Nanobody variants against a STAS domain protein

The target is a STAS domain-containing protein from Phytohabitans houttuyneae: MIFSHQVRKTPDAVQVLLSGEIDLAVKKELHDVLHDVVAASPTVTEVDLREVTFLDCTGIGELVGAYLDARRRGQILIVTRPQAFVREVLDLVNTLTLLTSRPAALVGGDVQTRAPSPCP

The starting nanobody, numbered sequentially along its chain: DVQLVESGGGVVQPGGSLRLSCVASGYTFSIHDAGWYRQAPGKEREKVAHIYDGDVAFYADSAKGRFTISRDESKNTVYLQMNSLRPEDTAAYYCRALDSGVGEYYWGQGTLVTVSS

Predicted starting complex, target first:
């Protein structure tokens, strides 16, 4: 499956819909689109994985990097709709809760002291 | 065959304005995901601006407040409006657009912008 992305604006968020296989071959394209969207300063960025069929350490690193960049800017980045095995991969490296949880209100947002595990 | 053709470059005095155009031909391109890069002599190519659906736009720090990216879907064209031009904006400007059918970006041949002091 060929990797692709689509960016669109909804009333509540900027949505980045990712499709296909995410690995080292698409690292730069994934990095660029995520950082462009975060730099455009939306309140919420939704990264929708419903059409992602494969995700490795490279892709996870880019998602976590974008999440942290959004947090530094006072924005919310949330990953939605990972398929079953993609969800398992995110859980294996302790990023599932981080990436898929909506933060509590800004005052009550959790600051995790534990970094995501490195990929195996 | 899919092609990106830039136009609108030229020579302008400092403080002047130019509008660059990038026309996509071929039916596999989505001009909704496109941007502008530039390369000055002796420098690395750098991203200037990029536009997505819903007019979500990115600007490099060097472009913010002076440059505006836009598109006209009826003409399959992306524009870069460049105002308050400076000598350091002198570069070859390249259009880059995503072919959503293949998932890869394509480049135009470039258009030269010279801001002479």
């Amino acid at each position: 499956m060929i990797f692709s992305h689509q960016v669109r604006k909804t009333p509540d968020a900027v949505q980045v819909l990712l499709s296909g296989e995410i690995d080292l071959a698409v690292k730069k394209e994934l990095h660029d689109v995520l950082h462009d969207v975060v730099a455009a300063s939306p309140t919420v960025t939704e990264v929708d994985l419903r059409e992602v069929t494969f995700l490795d350490c490279t892709g996870i690193g880019e998602l976590v990097g974008a999440y942290l960049d959004a947090r530094r800017r006072g924005q919310i980045l949330i990953v939605t709709r990972p398929q079953a095995f993609v969800r398992e991969v995110l859980d294996l490296v302790n990023t599932l809760t981080l990436l898929t949880s909506r933060p509590a209100a800004l005052v009550g947002g959790d600051v995790q002291t534990r970094a995501p595990s490195p990929c195996p | 065959d899919v092609q990106l053709v830039e136009s609108g470059g030229g020579v302008v005095q400092p403080g002047g304005s130019l509008r660059l155009s990038c026309v996509a031909s071929g039916y596999t391109f989505s001009i909704h995901d496109a941007g502008w890069y530039r390369q000055a002599p002796g420098k690395e190519r750098e991203k200037v601006a990029h536009i997505y659906d819903g007019d979500v736009a990115f600007y490099a720090d060097s472009a913010k407040g002076r440059f505006t990216i836009s598109r006209d879907e009826s003409k399959n064209t992306v524009y870069l409006q460049m105002n308050s031009l400076r000598p350091e904006d002198t570069a070859a400007y390249y259009c880059r657009a995503l072919d959503s059918g293949v998932g890869e970006y394509y480049w135009g041949q470039g258009t030269l912008v010279t801001v002479s002091s």

Every structure and binding outcome here is a computed prediction, and nothing has been measured.

Q: Should Y52I/D53E/L98I/Y105R be considered a predicted gain-of-binding variant?

A: No, it is predicted to lose a great deal against the starting design, our first baseline. There, binder Y52 in CDR2 rests against target V7, V33 and D36 and hydrogen-bonds to D36, while D53 lies against target R8. In CDR3, Y105 meets target H5 and E29, and L98 grazes H5. The variant cannot be placed reliably. Removing both tyrosine rings may be costly, but no substitution is tested alone.

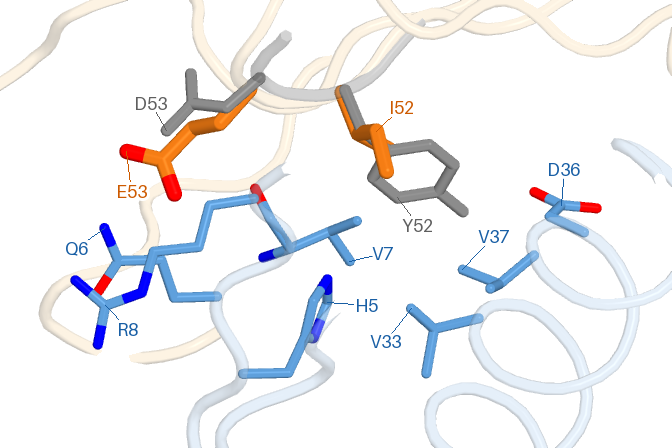
Y52I and D53E overlaid on the baseline pose near target V7, R8, V33 and D36, with old side chains gray, new ones orange and target residues blue. In every panel, a dashed line is a polar contact in that particular model; the discussion ignores those that don't recur across predictions.

Q: Which bin does the prediction give Y52I/G54I/V56F/V102P: stronger binder, weaker binder, or no change?

A: Weaker binder, by far. Besides replacing Y52, this variant enlarges CDR2 residues G54, which brushes target K9, and V56, which sits against target V14. It also puts a rigid proline at CDR3 position 102, near target I2. No dependable pose emerges, and crowding, loop strain or the missing tyrosine could each be responsible.

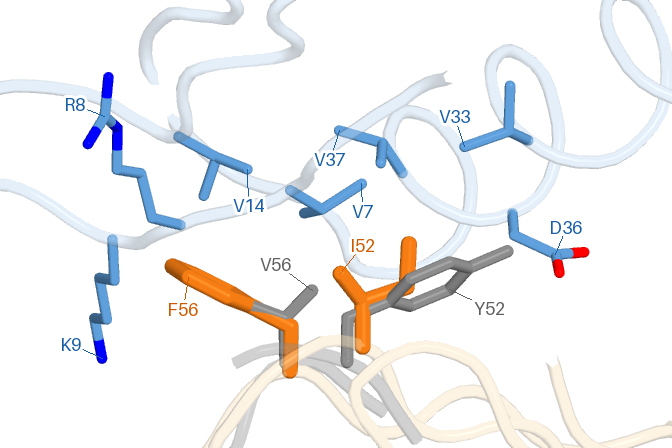
V56F and Y52I overlaid on the baseline pose near target V7, V14, V33 and D36.

Q: Is the D53Q/V56E/F58H/L98Y variant modelled as a weaker or stronger partner for the target?

A: Much weaker, it appears. Its placement is uncertain, so only the old contacts offer clues. Binder D53 gives up its charge beside target R8, V56 acquires one beside target V14, and F58, a CDR2 ring lying on target D36 and A39, becomes more polar. Those changes plausibly suit their surroundings poorly, though the bulkier Y98 could also contribute.

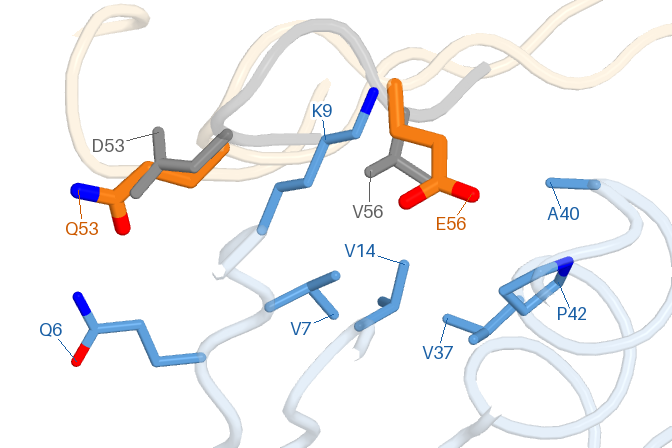
D53Q and V56E overlaid on the baseline pose near target Q6, V7, K9 and V14.

Q: Would E104A be expected to make the binder better?

A: Probably not; it looks far worse. Binder E104 in CDR3 makes no lasting contact with the target, yet trimming it to alanine leaves the complex without a trustworthy pose. The contacts do not explain this.

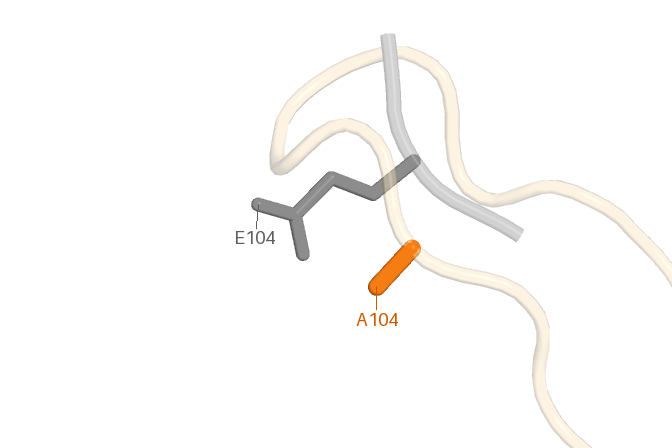
E104A, with no target residue close enough to draw.

Q: Which word fits the predicted binding of H50G/Y52D/G54S/V56A: stronger or weaker?

A: Weaker, and greatly so. All of these lie in CDR2, where binder H50 skims target D36 and G54 skims K9. Shrinking H50, Y52 and V56 removes much of the loop's packing surface, and D52 would bring a negative charge toward target D36. Either effect might explain why the variant finds no clear docking position.

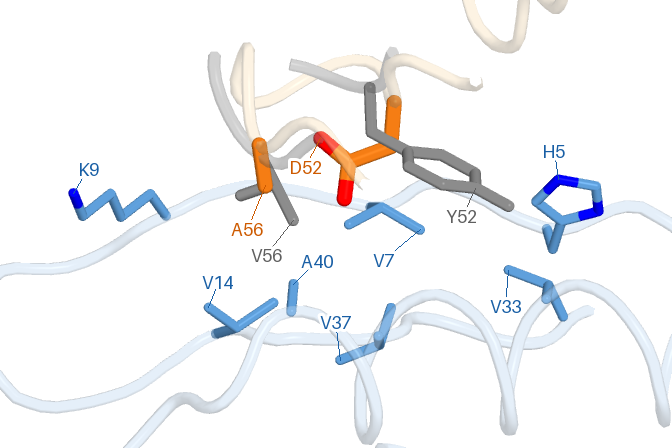
Y52D and V56A overlaid on the baseline pose near target V7, V14 and V33.

Q: Is Y52R/D53E predicted to retain less affinity for the target than the baseline?

A: Yes, much less. In principle, binder R52 could pair with target D36 and E53 with target R8, but no credible complex forms. A flexible, charged arginine may be a poor replacement for a ring lying against target V7 and V33, although its effect cannot be separated from that of D53E.

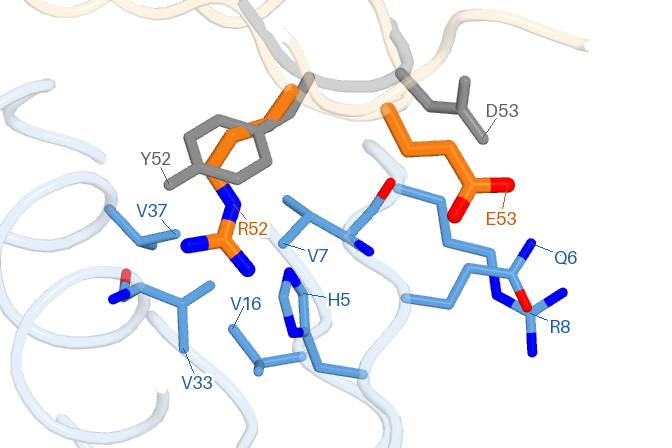
Y52R and D53E overlaid on the baseline pose near target V7, R8 and V33.

Q: Does Y52K/G54I/G103Y/Y105Q count as a gain-of-binding variant in the prediction?

A: No, it loses heavily, and its pose is unresolved. The binder gives up the rings of Y52 and Y105 and adds bulk at G54, near target K9, and at CDR3 residue G103, which lightly touches target F3 and E29. Losing aromatic contact is again a possible cause, and the starting design remains the baseline.

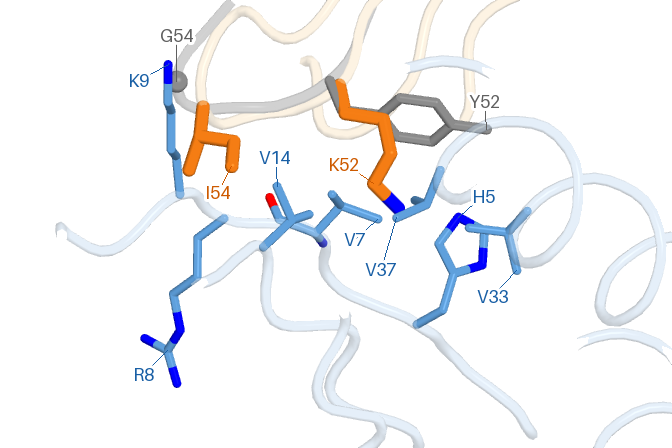
Y52K and G54I overlaid on the baseline pose near target V7, K9 and V33.

Q: Where does D33N/G54E/G103K/E104A fall by predicted binding: stronger binder, weaker binder, or no change?

A: Stronger binder, and it becomes the baseline. In CDR3, the long, positive K103 forms a salt bridge with E51 in a target loop, which glycine could not do. In CDR1, D33 hydrogen-bonded to target H5, and N33 now bonds to the backbone of that strand residue. Binder E54 still only grazes target K9, and A104 has no stable contact. Binder V56 leaves target V14, and Y105 stops packing against H5.

The new polar contacts may drive the gain, but neither is isolated. E104A, so damaging alone, is tolerated in this company.

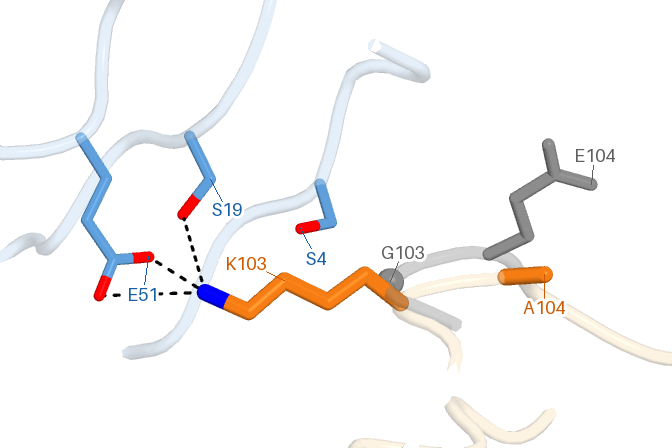
G103K and E104A near target S4, S19 and E51, with the old binder overlaid on the new pose.

Q: Does D53E/D99R come out as a weaker or stronger predicted partner for the target?

A: Stronger, it appears, and both substitutions are carried forward. In the baseline, binder D53 already makes a backbone-to-backbone hydrogen bond with target V7 and both packs and forms a salt bridge with R8. E53 preserves all this and adds packing against target Q6, perhaps thanks to its extra methylene. CDR3 position 99 has no persistent contact as either residue, though its charge reversal could matter indirectly.

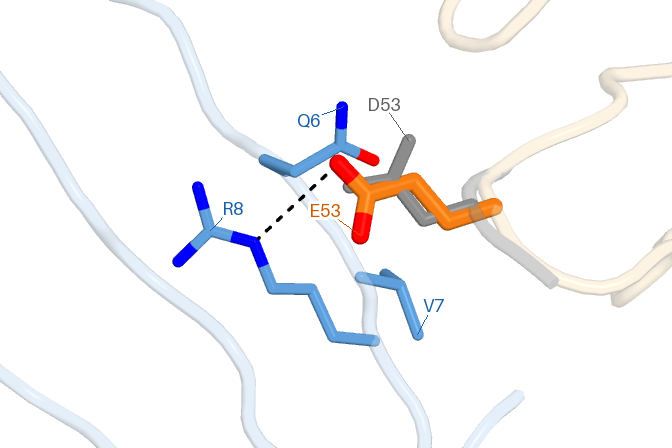
D53E beside target Q6, V7 and R8.

Q: Would F58N improve the binder's predicted binding?

A: Probably not; it looks worse. Binder F58 now lies against D36 and V37 on the target's helix, whereas the smaller, polar asparagine reaches only D36. Elsewhere, binder N33 loses its packing on target Q6, and E53 loses its backbone bond to V7. This suggests that the ring both covers a hydrophobic patch and steadies the binder along the strand.

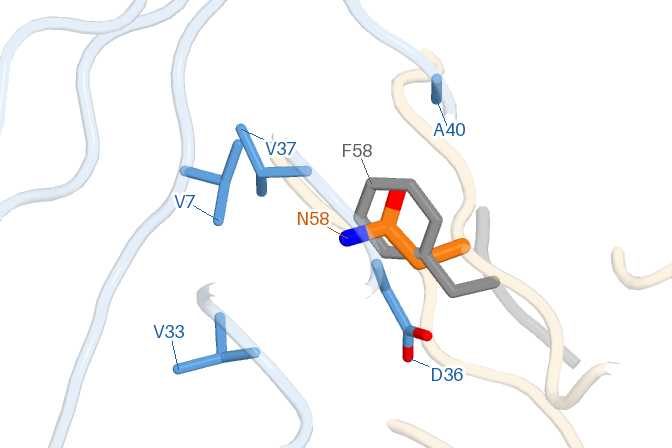
F58N beside target V7, D36 and V37.

Q: Is stronger or weaker the word for the modelled binding of H50T?

A: Stronger, so T50 joins the baseline. Neither the histidine nor the threonine at this CDR2 position holds a steady contact with the target, so direct contacts cannot account for the gain. A smaller, beta-branched residue may support the binder's own strand better, but that is conjecture.

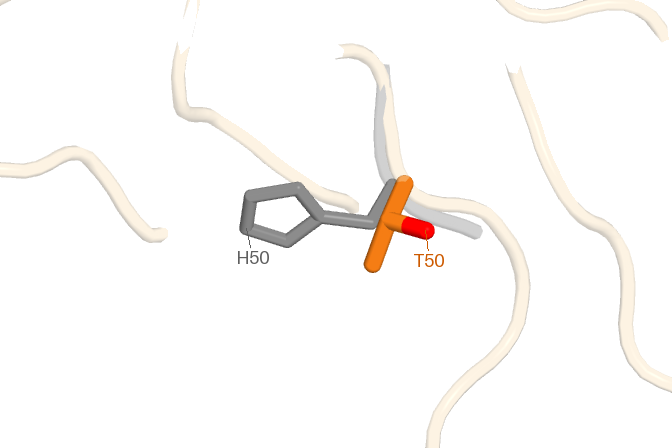
H50T, with no target residue near enough to show.

Q: Does the E53D variant retain less predicted affinity than the baseline?

A: Yes, far less. Binder E53 packs against target Q6 and R8 and bonds to the backbone of V7, whereas D53 only brushes H5, Q6 and V7. The binder shifts, losing hydrogen bonds from H32 to target Q6 and from N33 and Y52 to target H5. Binder T50 and Y52 instead bond to target D36, and Y52 meets V33, without making up the loss.

Since the charge is unchanged, length appears to matter. Aspartate did support the V7 bond in an earlier baseline, so the preference probably depends on the surrounding sequence.

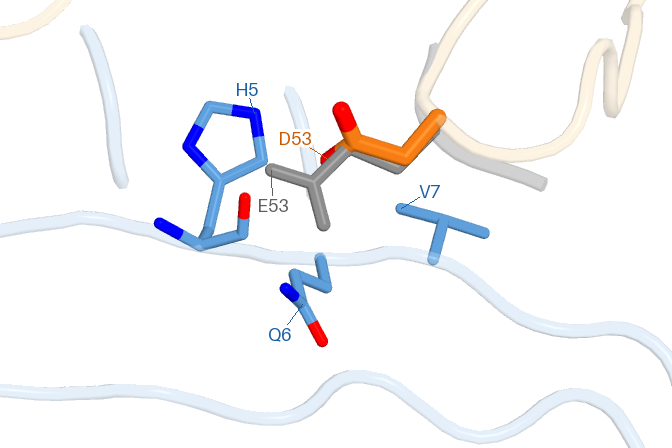
E53D near target H5, Q6 and V7, with the old binder overlaid on the new pose.

Q: Should V56G be regarded as a variant with a predicted gain in binding?

A: No, it loses a great deal and has no reliable pose. Binder V56 makes only glancing contact with target V7 and K9, which hardly explains so large a drop. Glycine may leave CDR2 too flexible to hold its shape.

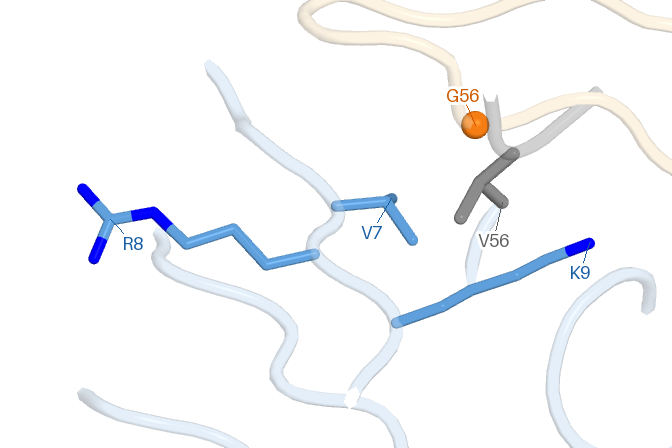
V56G beside target V7, R8 and K9.

Q: Is E53D/K103G sorted by the prediction as a stronger binder, a weaker binder, or no change?

A: A much weaker binder. Binder K103 hydrogen-bonds to target S19 and forms a salt bridge with E51, while G103 merely grazes E29. D53 again loosens its hold on the strand, and the binder shifts, shedding the bonds of H32, N33 and Y52 to target Q6 and H5. Binder T50 and framework residue K47 pick up contacts with target D36, and Y52 with V33. Because E53D alone causes a similar collapse, the cost of K103G is unclear.

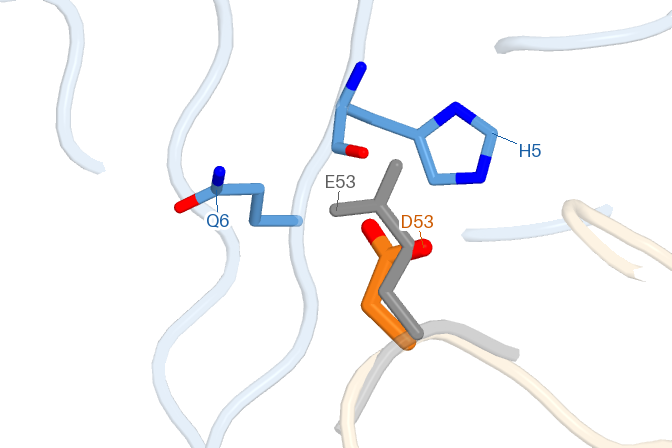
E53D near target H5 and Q6, with the old binder overlaid on the new pose.

Q: Is H32K/Y52F/F58L/R96K expected to be a weaker or stronger partner for the target?

A: Far weaker, it appears. In CDR1, H32 has a backbone hydrogen bond with target Q6, while K32 just rests against H5. Binder Y52 bonds to target H5 and lies along H5, Q6 and V7, but F52, lacking the hydroxyl, sits against V7 and V33. Binder F58 covers target V7, D36 and V37, whereas L58 meets K9, V14, V37 and A40. In CDR3, the salt bridge from position 96 moves from target E29 to D32.

In the shifted pose, binder Y37 and K47 gain contacts with target D36. N33 still bonds to H5, but it and E53 lose their bonds to the target's backbone. Slipping along the strand seems costly, whichever substitution triggers it.

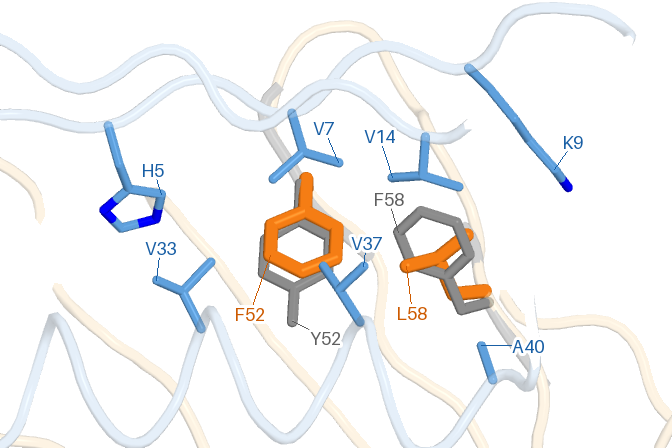
F58L and Y52F near target V7, V14, V33 and V37, with the old binder overlaid on the new pose.

Q: Going by the prediction, would Y52F/F58W/A104L/Y105L make the binder better?

A: Probably not; it looks much worse, with no convincing placement. Binder Y105 packs against target S4 and hydrogen-bonds to H5, including its backbone. Replacing it and Y52 removes their hydroxyls from around H5. Meanwhile, W58 adds bulk by the target's helix, as does L104 near target I2. Lost bonds and crowding are both plausible causes.

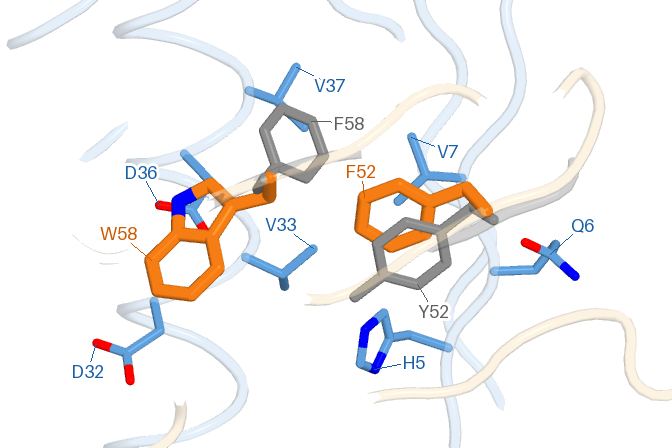
Y52F and F58W overlaid on the baseline pose near target H5, V7, D36 and V37.

Q: Which describes the computed binding of H32Y/E53D/E54G/K103G: stronger or weaker?

A: Weaker, by a wide margin, and the pose is uncertain. This repeats the unfavorable E53D/K103G pair, enlarges binder H32 beside target Q6, and removes the E54 side chain near target K9. The pair could account for the drop, so little can be concluded about the other substitutions.

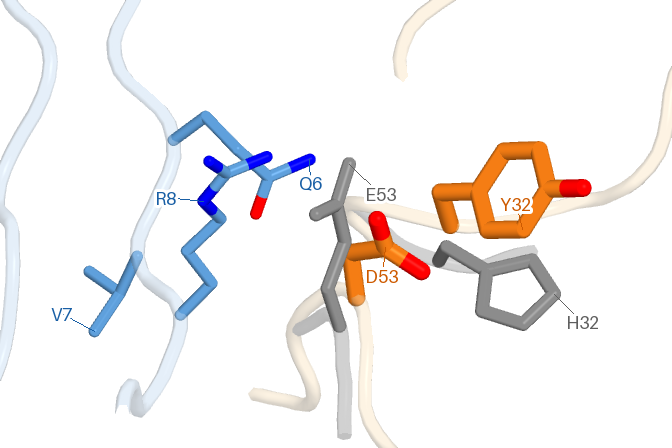
E53D and H32Y overlaid on the baseline pose near target Q6, V7 and R8.

Q: Is the S100R variant expected to retain less affinity than the baseline?

A: No, it retains about the same, and the baseline stands. CDR3 position 100 makes no sustained contact as serine or arginine, which probably explains why it accepts a large, charged side chain.

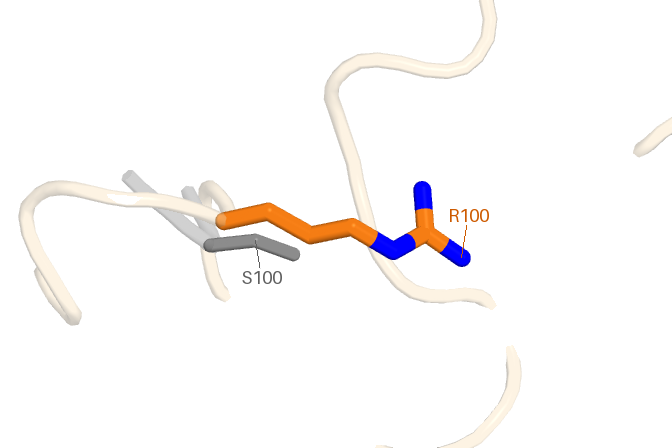
S100R, with no target residue within drawing range.

The best design overall carries D33N/H50T/D53E/G54E/D99R/G103K/E104A. It has a confidently modelled interface and is predicted to bind far better than the starting nanobody.

Its sequence: DVQLVESGGGVVQPGGSLRLSCVASGYTFSIHNAGWYRQAPGKEREKVATIYEEDVAFYADSAKGRFTISRDESKNTVYLQMNSLRPEDTAAYYCRALRSGVKAYYWGQGTLVTVSS

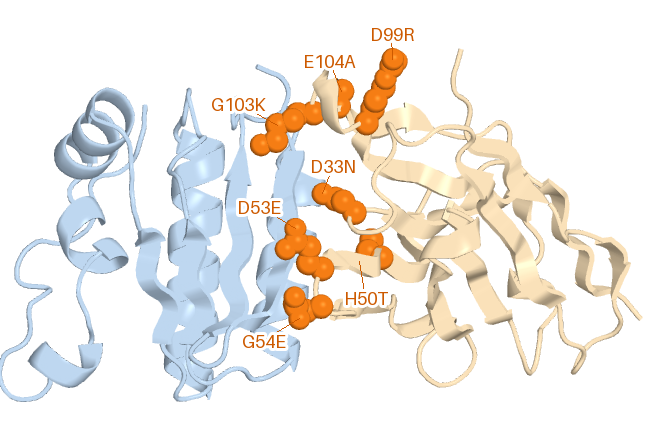
The final complex, with the target pale blue, the binder pale orange and the side chains that differ from the start as orange spheres.

The predictions favor a binder that follows the target's strand from S4 to R8 with hydrogen bonds and close packing. Binder H32 and N33 supply bonds at Q6 and H5, tyrosines at 52 and 105 offer rings and hydrogen bonds around H5, and glutamate at 53 lies along Q6 to R8 while bonding to V7 through its backbone. Phenylalanine at 58 covers target V7 and the helix at D36 and V37. Positive side chains at binder positions 47, 96 and 103 meet target D36, E29 and E51, respectively, though their individual worth is untested. Away from the main contacts, the predictions favor threonine at 50 and valine at 56.

In this setting, they argue against shortening E53, putting a small polar residue at 58 or placing glycine at 56. Every variant replacing Y52 also fares badly, though always alongside other substitutions. Extra contacts with the target's helix do not appear to compensate for losing the bonds to its strand.